# Designing an antibody Fv against a Marivita protein

The target is a halobacterial output domain-containing protein from Marivita, possibly just one domain of it.

Target sequence: MSECARTPVETSRCVIEAILRDLSDTYTGLDGGGIASITQDATWKYTVAIAREERLDLITYTVVLHDDGMVEITDRAKSTKSY

Starting Fv: VH: EVQLQQSGAELVKPGASVKLSCTASGFTIKNDIIHWVKQRPEQGLEWIGRIDAKDGDTKYDPKFQGKATITADTSSNTAYLQLSSLTSEDTAVYYCARLGKRNYWGQGTTLTVSS VL: DIVLTQSQKFMSTSVGDRVSVTCKASQNIEKYLAWYQQKPGQSPKALIYSARRRYSGVPDRFTGSGSGTDFTLTISNVQSEDLAEYFCQQDDEYPLTFGGGTKLEIK

Here is the predicted structure of the unmutated complex.
Amino acid sequence: MSECARTPVETSRCVIEAILRDLSDTYTGLDGGGIASITQDATWKYTVAIAREERLDLITYTVVLHDDGMVEITDRAKSTKSY
Amino acid sequence: EVQLQQSGAELVKPGASVKLSCTASGFTIKNDIIHWVKQRPEQGLEWIGRIDAKDGDTKYDPKFQGKATITADTSSNTAYLQLSSLTSEDTAVYYCARLGKRNYWGQGTTLTVSS
Amino acid sequence: DIVLTQSQKFMSTSVGDRVSVTCKASQNIEKYLAWYQQKPGQSPKALIYSARRRYSGVPDRFTGSGSGTDFTLTISNVQSEDLAEYFCQQDDEYPLTFGGGTKLEIK
């Protein structure tokens, strides 16, 4: 059993780390306020709000934990709200 | 070996409906998202929509709303694309695909709509 | 919808050459661009995801670059087997969209 599957908290940590890694590779600028919120919408679905200068990006991630312990982002849906 | 195996070629008349299948082997679709893509020589590749097989959630390109219905049956490890009210514009090759970091495409199903 | 424009529909090159295929997005799509290869009669094969990352099994001579709106697939040391159509695809926002394609011919 992988470390990510040992407990529900360990699973959550691995999932959130995968999401943060994706965001860190994407949102590299100095503008905006960064992550405004992370909400678990359902098992394996998380919505992240990213503050930008004139808008809020809402990114809903669907993830899977594979048997080998890998966390994969299987769906990513972005929407944008103007302030 | 991971595969997405699609149903065979279809020849159908205008006005009919058709249901294309896409069966996964080497992985289970119940935790996956299956996409459908249409290809025509003059129009290139067009994304139709996708289904999250876990909860049946779908998203479609607005152009295909009302034309396409995507479903999944996790017990048979199969996703389906149903196309209704067929016209000659629906003549195309249709692919199913998994588009994540583990990227797999089916072999394609040729649909011909002819009178 | 995000429009992806590949301005060159057709390119001709020789074995051993270096060729670059371009893709321009109608809005900032960050890194969320993939490149595909499709040979005649075959399904698309993924080469690059997240603008720069190669899929497993893809030769090192395929390199993706760019971010934002301007993206490039570079094929170094072109081989005869690279005869194919190449197209970009964005997965920043639904609906997902594809570029119109660039056909690479090896003379």

The site spans a helix around Asp25, neighbouring loops, and strands bearing Lys45 and the stretch from Glu72 to Lys78. Binder residues are marked HC (heavy chain) or LC (light chain); unmarked residues are the target's. Numbering is sequential along each chain.

Structures and mutation effects alike come from computer prediction, not measurement. Each round modifies the best design so far and is compared with it.

## The helix and the strands

Round 1. How does HC p.Asp55Tyr + LC p.Lys31Leu affect the favourability of binding?

Result: Predicted favourability drops sharply, and the starting design stays. HC Asp55 forms a salt bridge with Lys45, as LC Lys31 does with Asp22 and Asp25. Uncharged replacements cannot form these pairs, a plausible reason why the variant has no reliable placement.

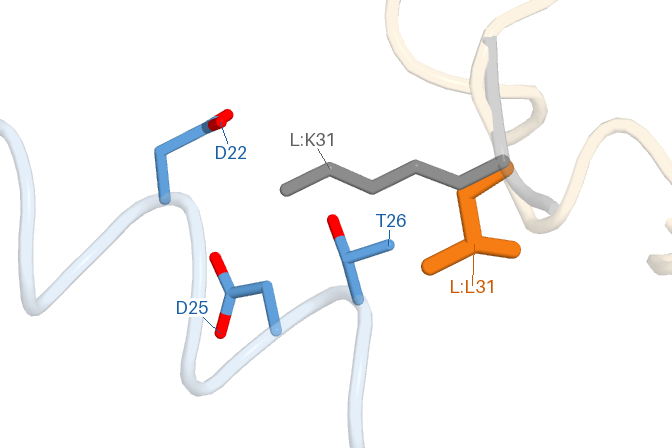
LC p.Lys31Leu overlaid on the earlier pose near Asp22, Asp25 and Thr26, with the old side chain gray, the new one orange and target residues blue. Throughout, dashed lines are the polar contacts of just the one model drawn; a bond that most other predictions lack is treated as absent in the text.

Round 2. Is HC p.Ile33Ala + HC p.Asp52Asn deleterious to binding?

Result: No, it is predicted to be highly advantageous, and both mutations are kept. HC Ala33 only grazes Thr74 and Asp75, where isoleucine packed. HC Asn52 gives up aspartate's salt bridge with Lys45 and rests against Asp75. Less bulk and less negative charge beside Asp75 may help, though the effects cannot be separated.

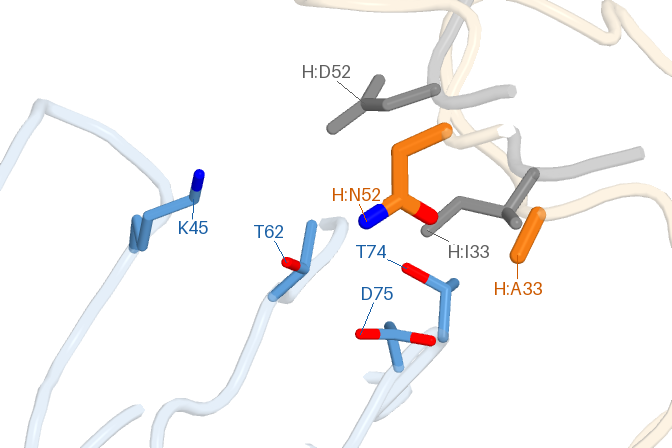
HC p.Ile33Ala + HC p.Asp52Asn with Lys45, Thr74 and Asp75.

Round 3. Will the target be bound less tightly after HC p.Asn31His + HC p.Arg98Asn?

Result: Yes, much less tightly in the prediction, so both are dropped. HC His31 keeps asparagine's contact with Val64 and adds a backbone hydrogen bond to Thr74. Short, neutral HC Asn98 loses arginine's salt bridge with Glu72, the likelier cost.

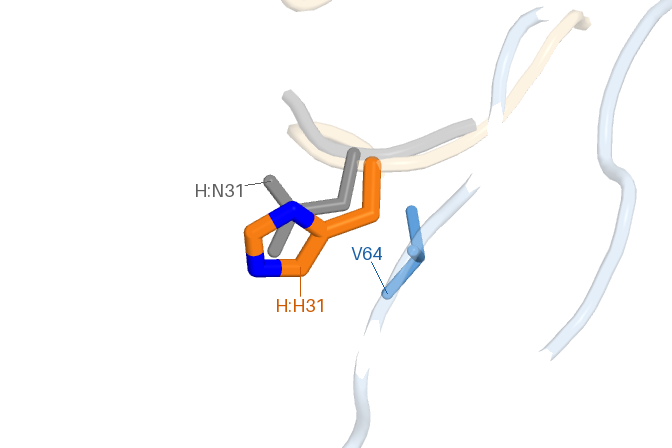
HC p.Asn31His beside Val64.

Round 4. What would you anticipate for binding from HC p.Arg102Lys + LC p.Glu93Asp?

Result: A large predicted decline, and neither is kept. HC Arg102 hydrogen-bonds to His66 and pairs with Glu72, whereas lysine merely lies against Glu72. LC position 93 hardly reaches Lys78 in either form. Arginine's broad guanidinium group may link partners that lysine cannot.

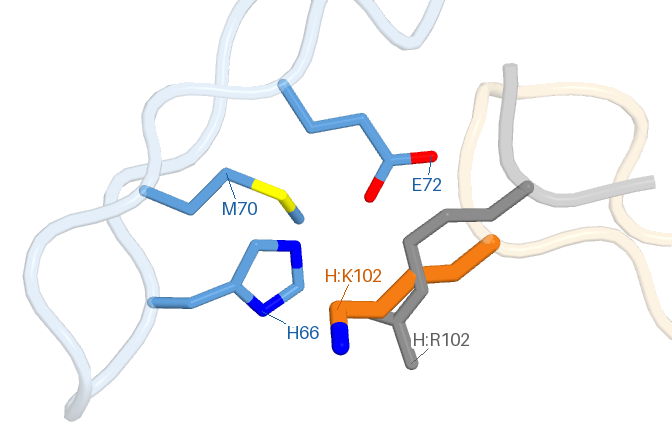
HC p.Arg102Lys with His66, Met70 and Glu72.

Round 5. How does binding favourability respond to HC p.Arg102Ser + LC p.Tyr94Leu?

Result: The computed favourability falls steeply, and the pair is discarded. HC Ser102 hydrogen-bonds to Glu72 but loses the salt bridge and the His66 contact. LC Tyr94 hydrogen-bonds to Asp75 and packs against Ala77; leucine only brushes Ala77 and Lys78. Either loss could matter.

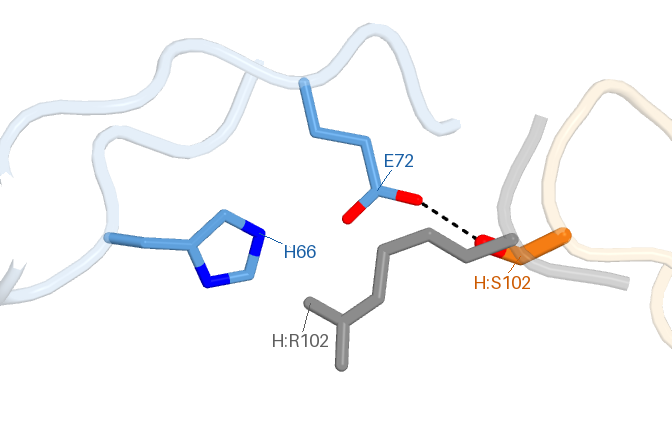
HC p.Arg102Ser with His66 and Glu72.

## The Thr26 region, Arg76 and Lys78

Round 6. Does LC p.Lys31Arg harm binding?

Result: No, it is predicted to help, and it joins the best design so far. Lysine touches Thr26 and hydrogen-bonds to the backbone of Asp22 and Ser24. LC Arg31 instead makes a backbone-to-backbone hydrogen bond with Thr26 and lies against Thr26 and Thr28. Neighbouring LC Glu30 gains hydrogen bonds to Thr28 and Gly29, suggesting a better fit along this loop.

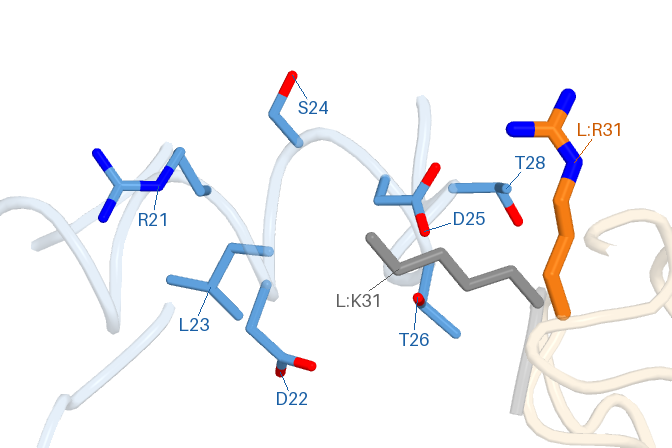
LC p.Lys31Arg with Asp22, Ser24, Thr26 and Thr28.

Round 7. Will binding be looser after LC p.Tyr32Glu?

Result: Yes, it is predicted to be far looser, and tyrosine stays. LC Tyr32 nestles against Thr26, Tyr27 and Arg76 and hydrogen-bonds to Arg76. The glutamate variant has no dependable pose, suggesting that a charge complementary to Arg76 cannot replace the phenol ring.

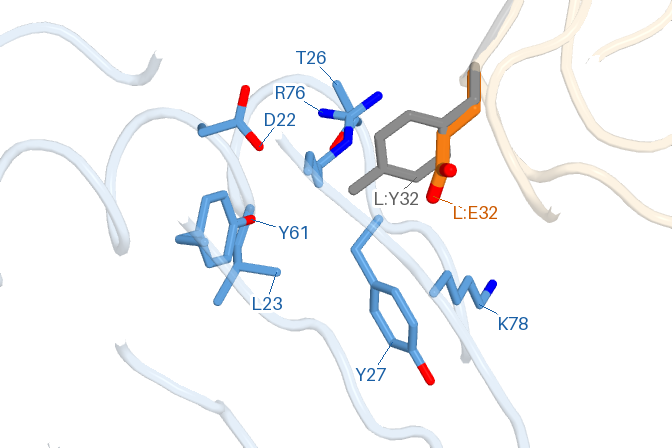
LC p.Tyr32Glu with Thr26, Tyr27 and Arg76.

Round 8. If you tried LC p.Asp92Glu + LC p.Tyr94Phe, what would you expect?

Result: A steep decline in predicted binding, so neither is adopted. LC Asp92 forms salt bridges with Arg76 and Lys78, and glutamate carries that charge farther out. Phenylalanine lacks the hydroxyl that LC Tyr94 offers Asp75. The complex cannot be modelled confidently, so the cause remains uncertain.

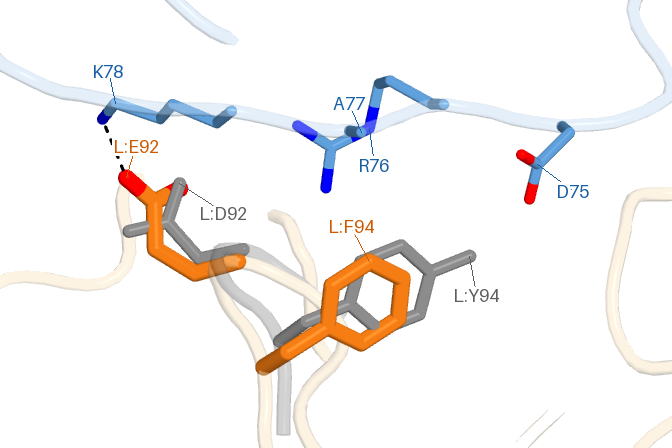
LC p.Asp92Glu + LC p.Tyr94Phe with Asp75, Arg76, Ala77 and Lys78.

Round 9. How is binding favourability affected by HC p.Asp55Glu + LC p.Glu30Lys?

Result: It goes down in the prediction, and both are set aside. HC Glu55 keeps the Lys45 salt bridge but loses aspartate's contact with Trp44. LC Lys30 forfeits glutamate's loop hydrogen bonds and salt bridges with Arg52 and Arg55. It also puts positive charge near Arg52 and Lys78, probably the larger penalty.

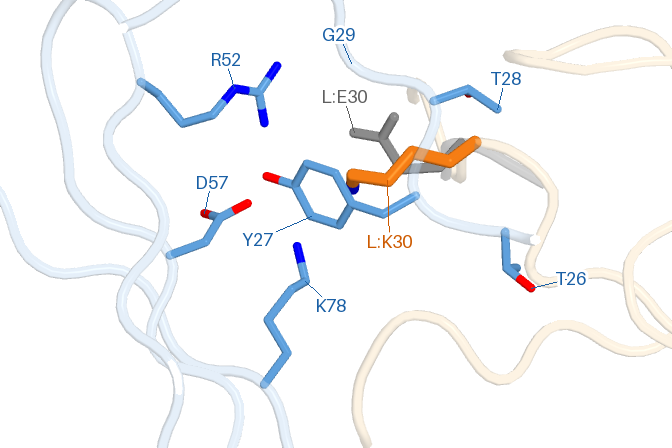
LC p.Glu30Lys with Thr28, Gly29, Arg52 and Lys78.

Round 10. Is LC p.Tyr32Leu + LC p.Ser50Asp detrimental to binding?

Result: Yes, severely so by prediction, and neither is retained. LC Leu32 touches Thr26 but no longer Tyr27 or Arg76. LC Asp50 loses serine's hydrogen bonds to Asp25 and Thr26 and brings negative charge close to Asp22 and Asp25. Lost packing and repulsion may both contribute.

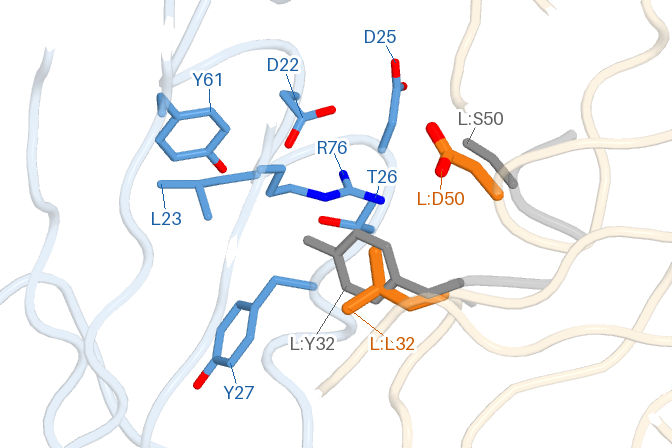
LC p.Tyr32Leu + LC p.Ser50Asp with Asp22, Asp25, Thr26, Tyr27 and Arg76.

Round 11. Will the target be held less tightly after LC p.Arg31His + LC p.Asp92Phe?

Result: Yes, predicted binding is much weaker, and both are dropped. Histidine may fit Thr26 and Thr28 less well than LC Arg31, and phenylalanine cannot reproduce the salt bridges of LC Asp92. No trustworthy pose emerges to distinguish these explanations.

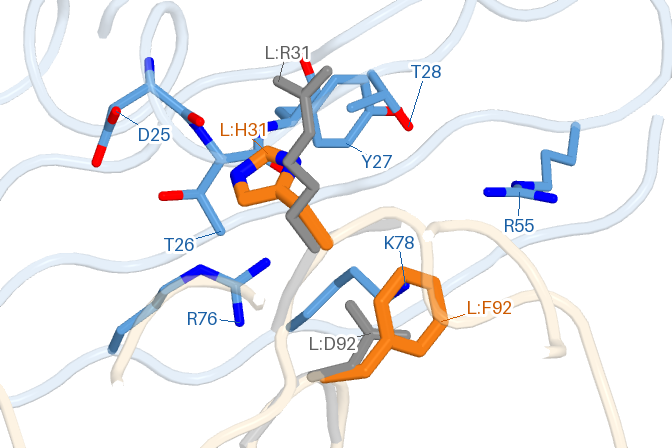
LC p.Arg31His + LC p.Asp92Phe overlaid on the earlier pose near Thr26, Thr28, Arg76 and Lys78.

Round 12. What outcome would you anticipate from LC p.Tyr32Phe + LC p.Asp92Lys?

Result: A major decline in computed binding, leaving the best design so far unchanged. LC Phe32 keeps the ring but lacks a hydroxyl for Arg76. LC Lys92 reverses the charge that paired with Arg76 and Lys78. Repulsion is plausible, but the variant's position on the target is unresolved.

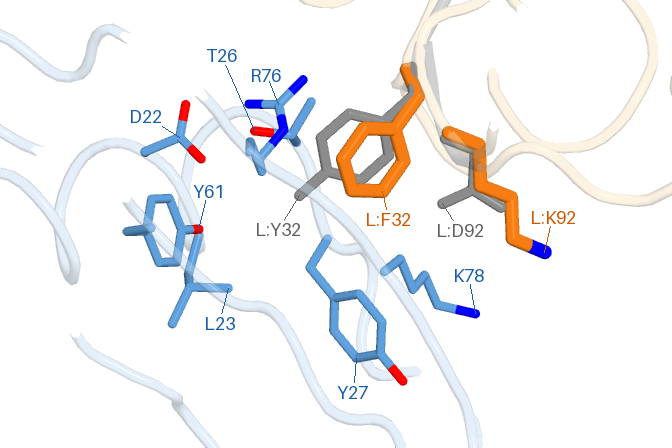
LC p.Tyr32Phe + LC p.Asp92Lys with Tyr27, Arg76 and Lys78.

## Around Asp75 and the Trp44 loop

Round 13. What happens to binding favourability with LC p.Tyr49Phe + LC p.Tyr94Leu?

Result: It is predicted to fall, and the pair is discarded. LC position 49, in the framework, makes no lasting target contact either way. LC Leu94 loses tyrosine's hold on Asp75 and Ala77, the more likely cause and one consistent with round 5.

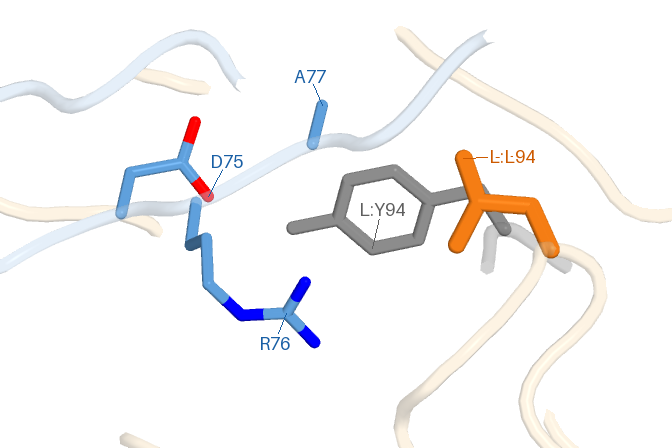
LC p.Tyr94Leu with Asp75, Arg76 and Ala77.

Round 14. Is HC p.Lys54Asn + LC p.Tyr32His deleterious to binding?

Result: Yes, strongly so in the prediction, and neither is kept. HC Asn54 scarcely reaches Trp44, against which lysine packed. LC His32 packs with and hydrogen-bonds to Thr26 and Arg76 but misses tyrosine's contact with Tyr27. These modest losses do not fully explain the size of the drop.

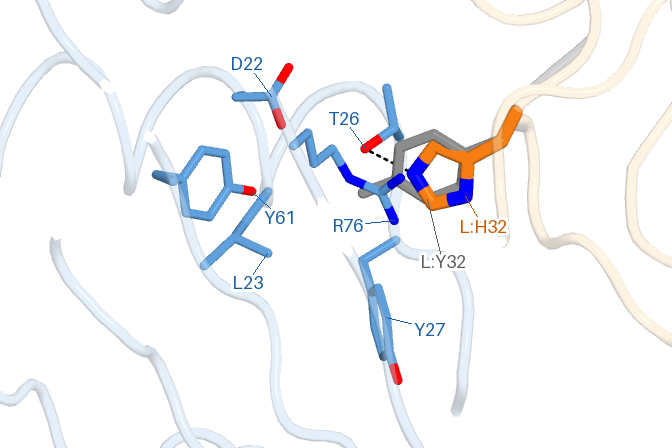
LC p.Tyr32His with Thr26, Tyr27 and Arg76.

Round 15. Will the target be bound less tightly after HC p.Arg98Lys + HC p.Gly100Leu?

Result: No, more tightly according to the prediction, and both are kept. HC Lys98 preserves the Glu72 salt bridge. Where glycine made no stable contact, HC Leu100 lies along Ile73, Thr74, Asp75 and Arg76. This packing may outweigh the loss of the hydrogen bond from LC Tyr32 to Arg76, although neither mutation is tested alone.

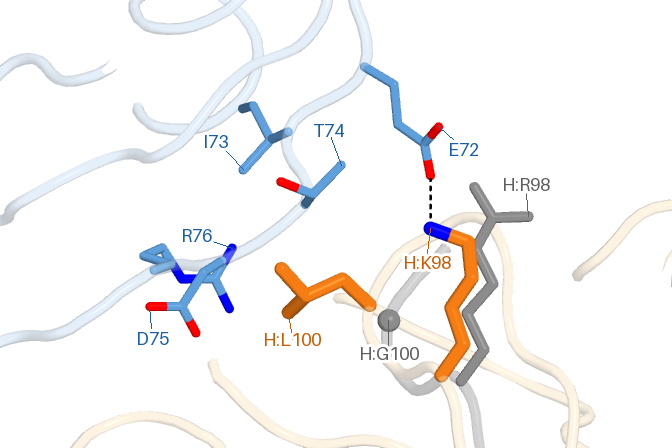
HC p.Arg98Lys + HC p.Gly100Leu with Glu72, Ile73, Thr74, Asp75 and Arg76.

## The whole interface

The best design overall carries HC p.Ile33Ala + HC p.Asp52Asn + HC p.Arg98Lys + HC p.Gly100Leu + LC p.Lys31Arg. It is predicted to bind far better than the start, with a confidently modelled interface.

Final Fv: VH: EVQLQQSGAELVKPGASVKLSCTASGFTIKNDAIHWVKQRPEQGLEWIGRINAKDGDTKYDPKFQGKATITADTSSNTAYLQLSSLTSEDTAVYYCAKLLKRNYWGQGTTLTVSS VL: DIVLTQSQKFMSTSVGDRVSVTCKASQNIERYLAWYQQKPGQSPKALIYSARRRYSGVPDRFTGSGSGTDFTLTISNVQSEDLAEYFCQQDDEYPLTFGGGTKLEIK

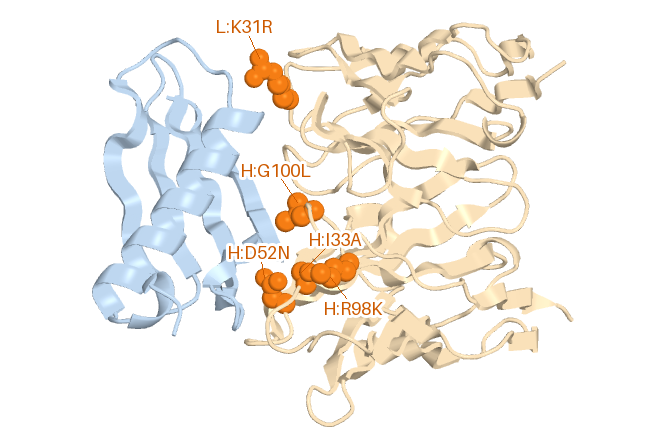
The final complex, with the target pale blue, the binder pale orange and side chains that differ from the start as orange spheres.

Along the Glu72 to Arg76 strand, the predictions favour a positive side chain at HC 98, arginine at HC 102 and a hydrophobic leucine at HC 100. Asp75 is met by HC Arg50, the hydroxyl of LC Tyr94, and the pairing of small HC Ala33 with neutral HC Asn52. At the edge, HC Lys54 and HC Asp55 cover Trp44 and Lys45.

On the other side, they favour LC Arg31 along Thr26 and Thr28, and LC Tyr32 against Thr26, Tyr27 and Arg76. Acidic LC Glu30, LC Asp91 and LC Asp92 complement the basic patch of Arg52, Arg55, Arg76 and Lys78.

The predictions argue against positive charge facing that patch, negative charge beside Asp22 and Asp25, and replacing LC Tyr32 or LC Tyr94. Most of these preferences come from paired mutations, so individual contributions remain inferences.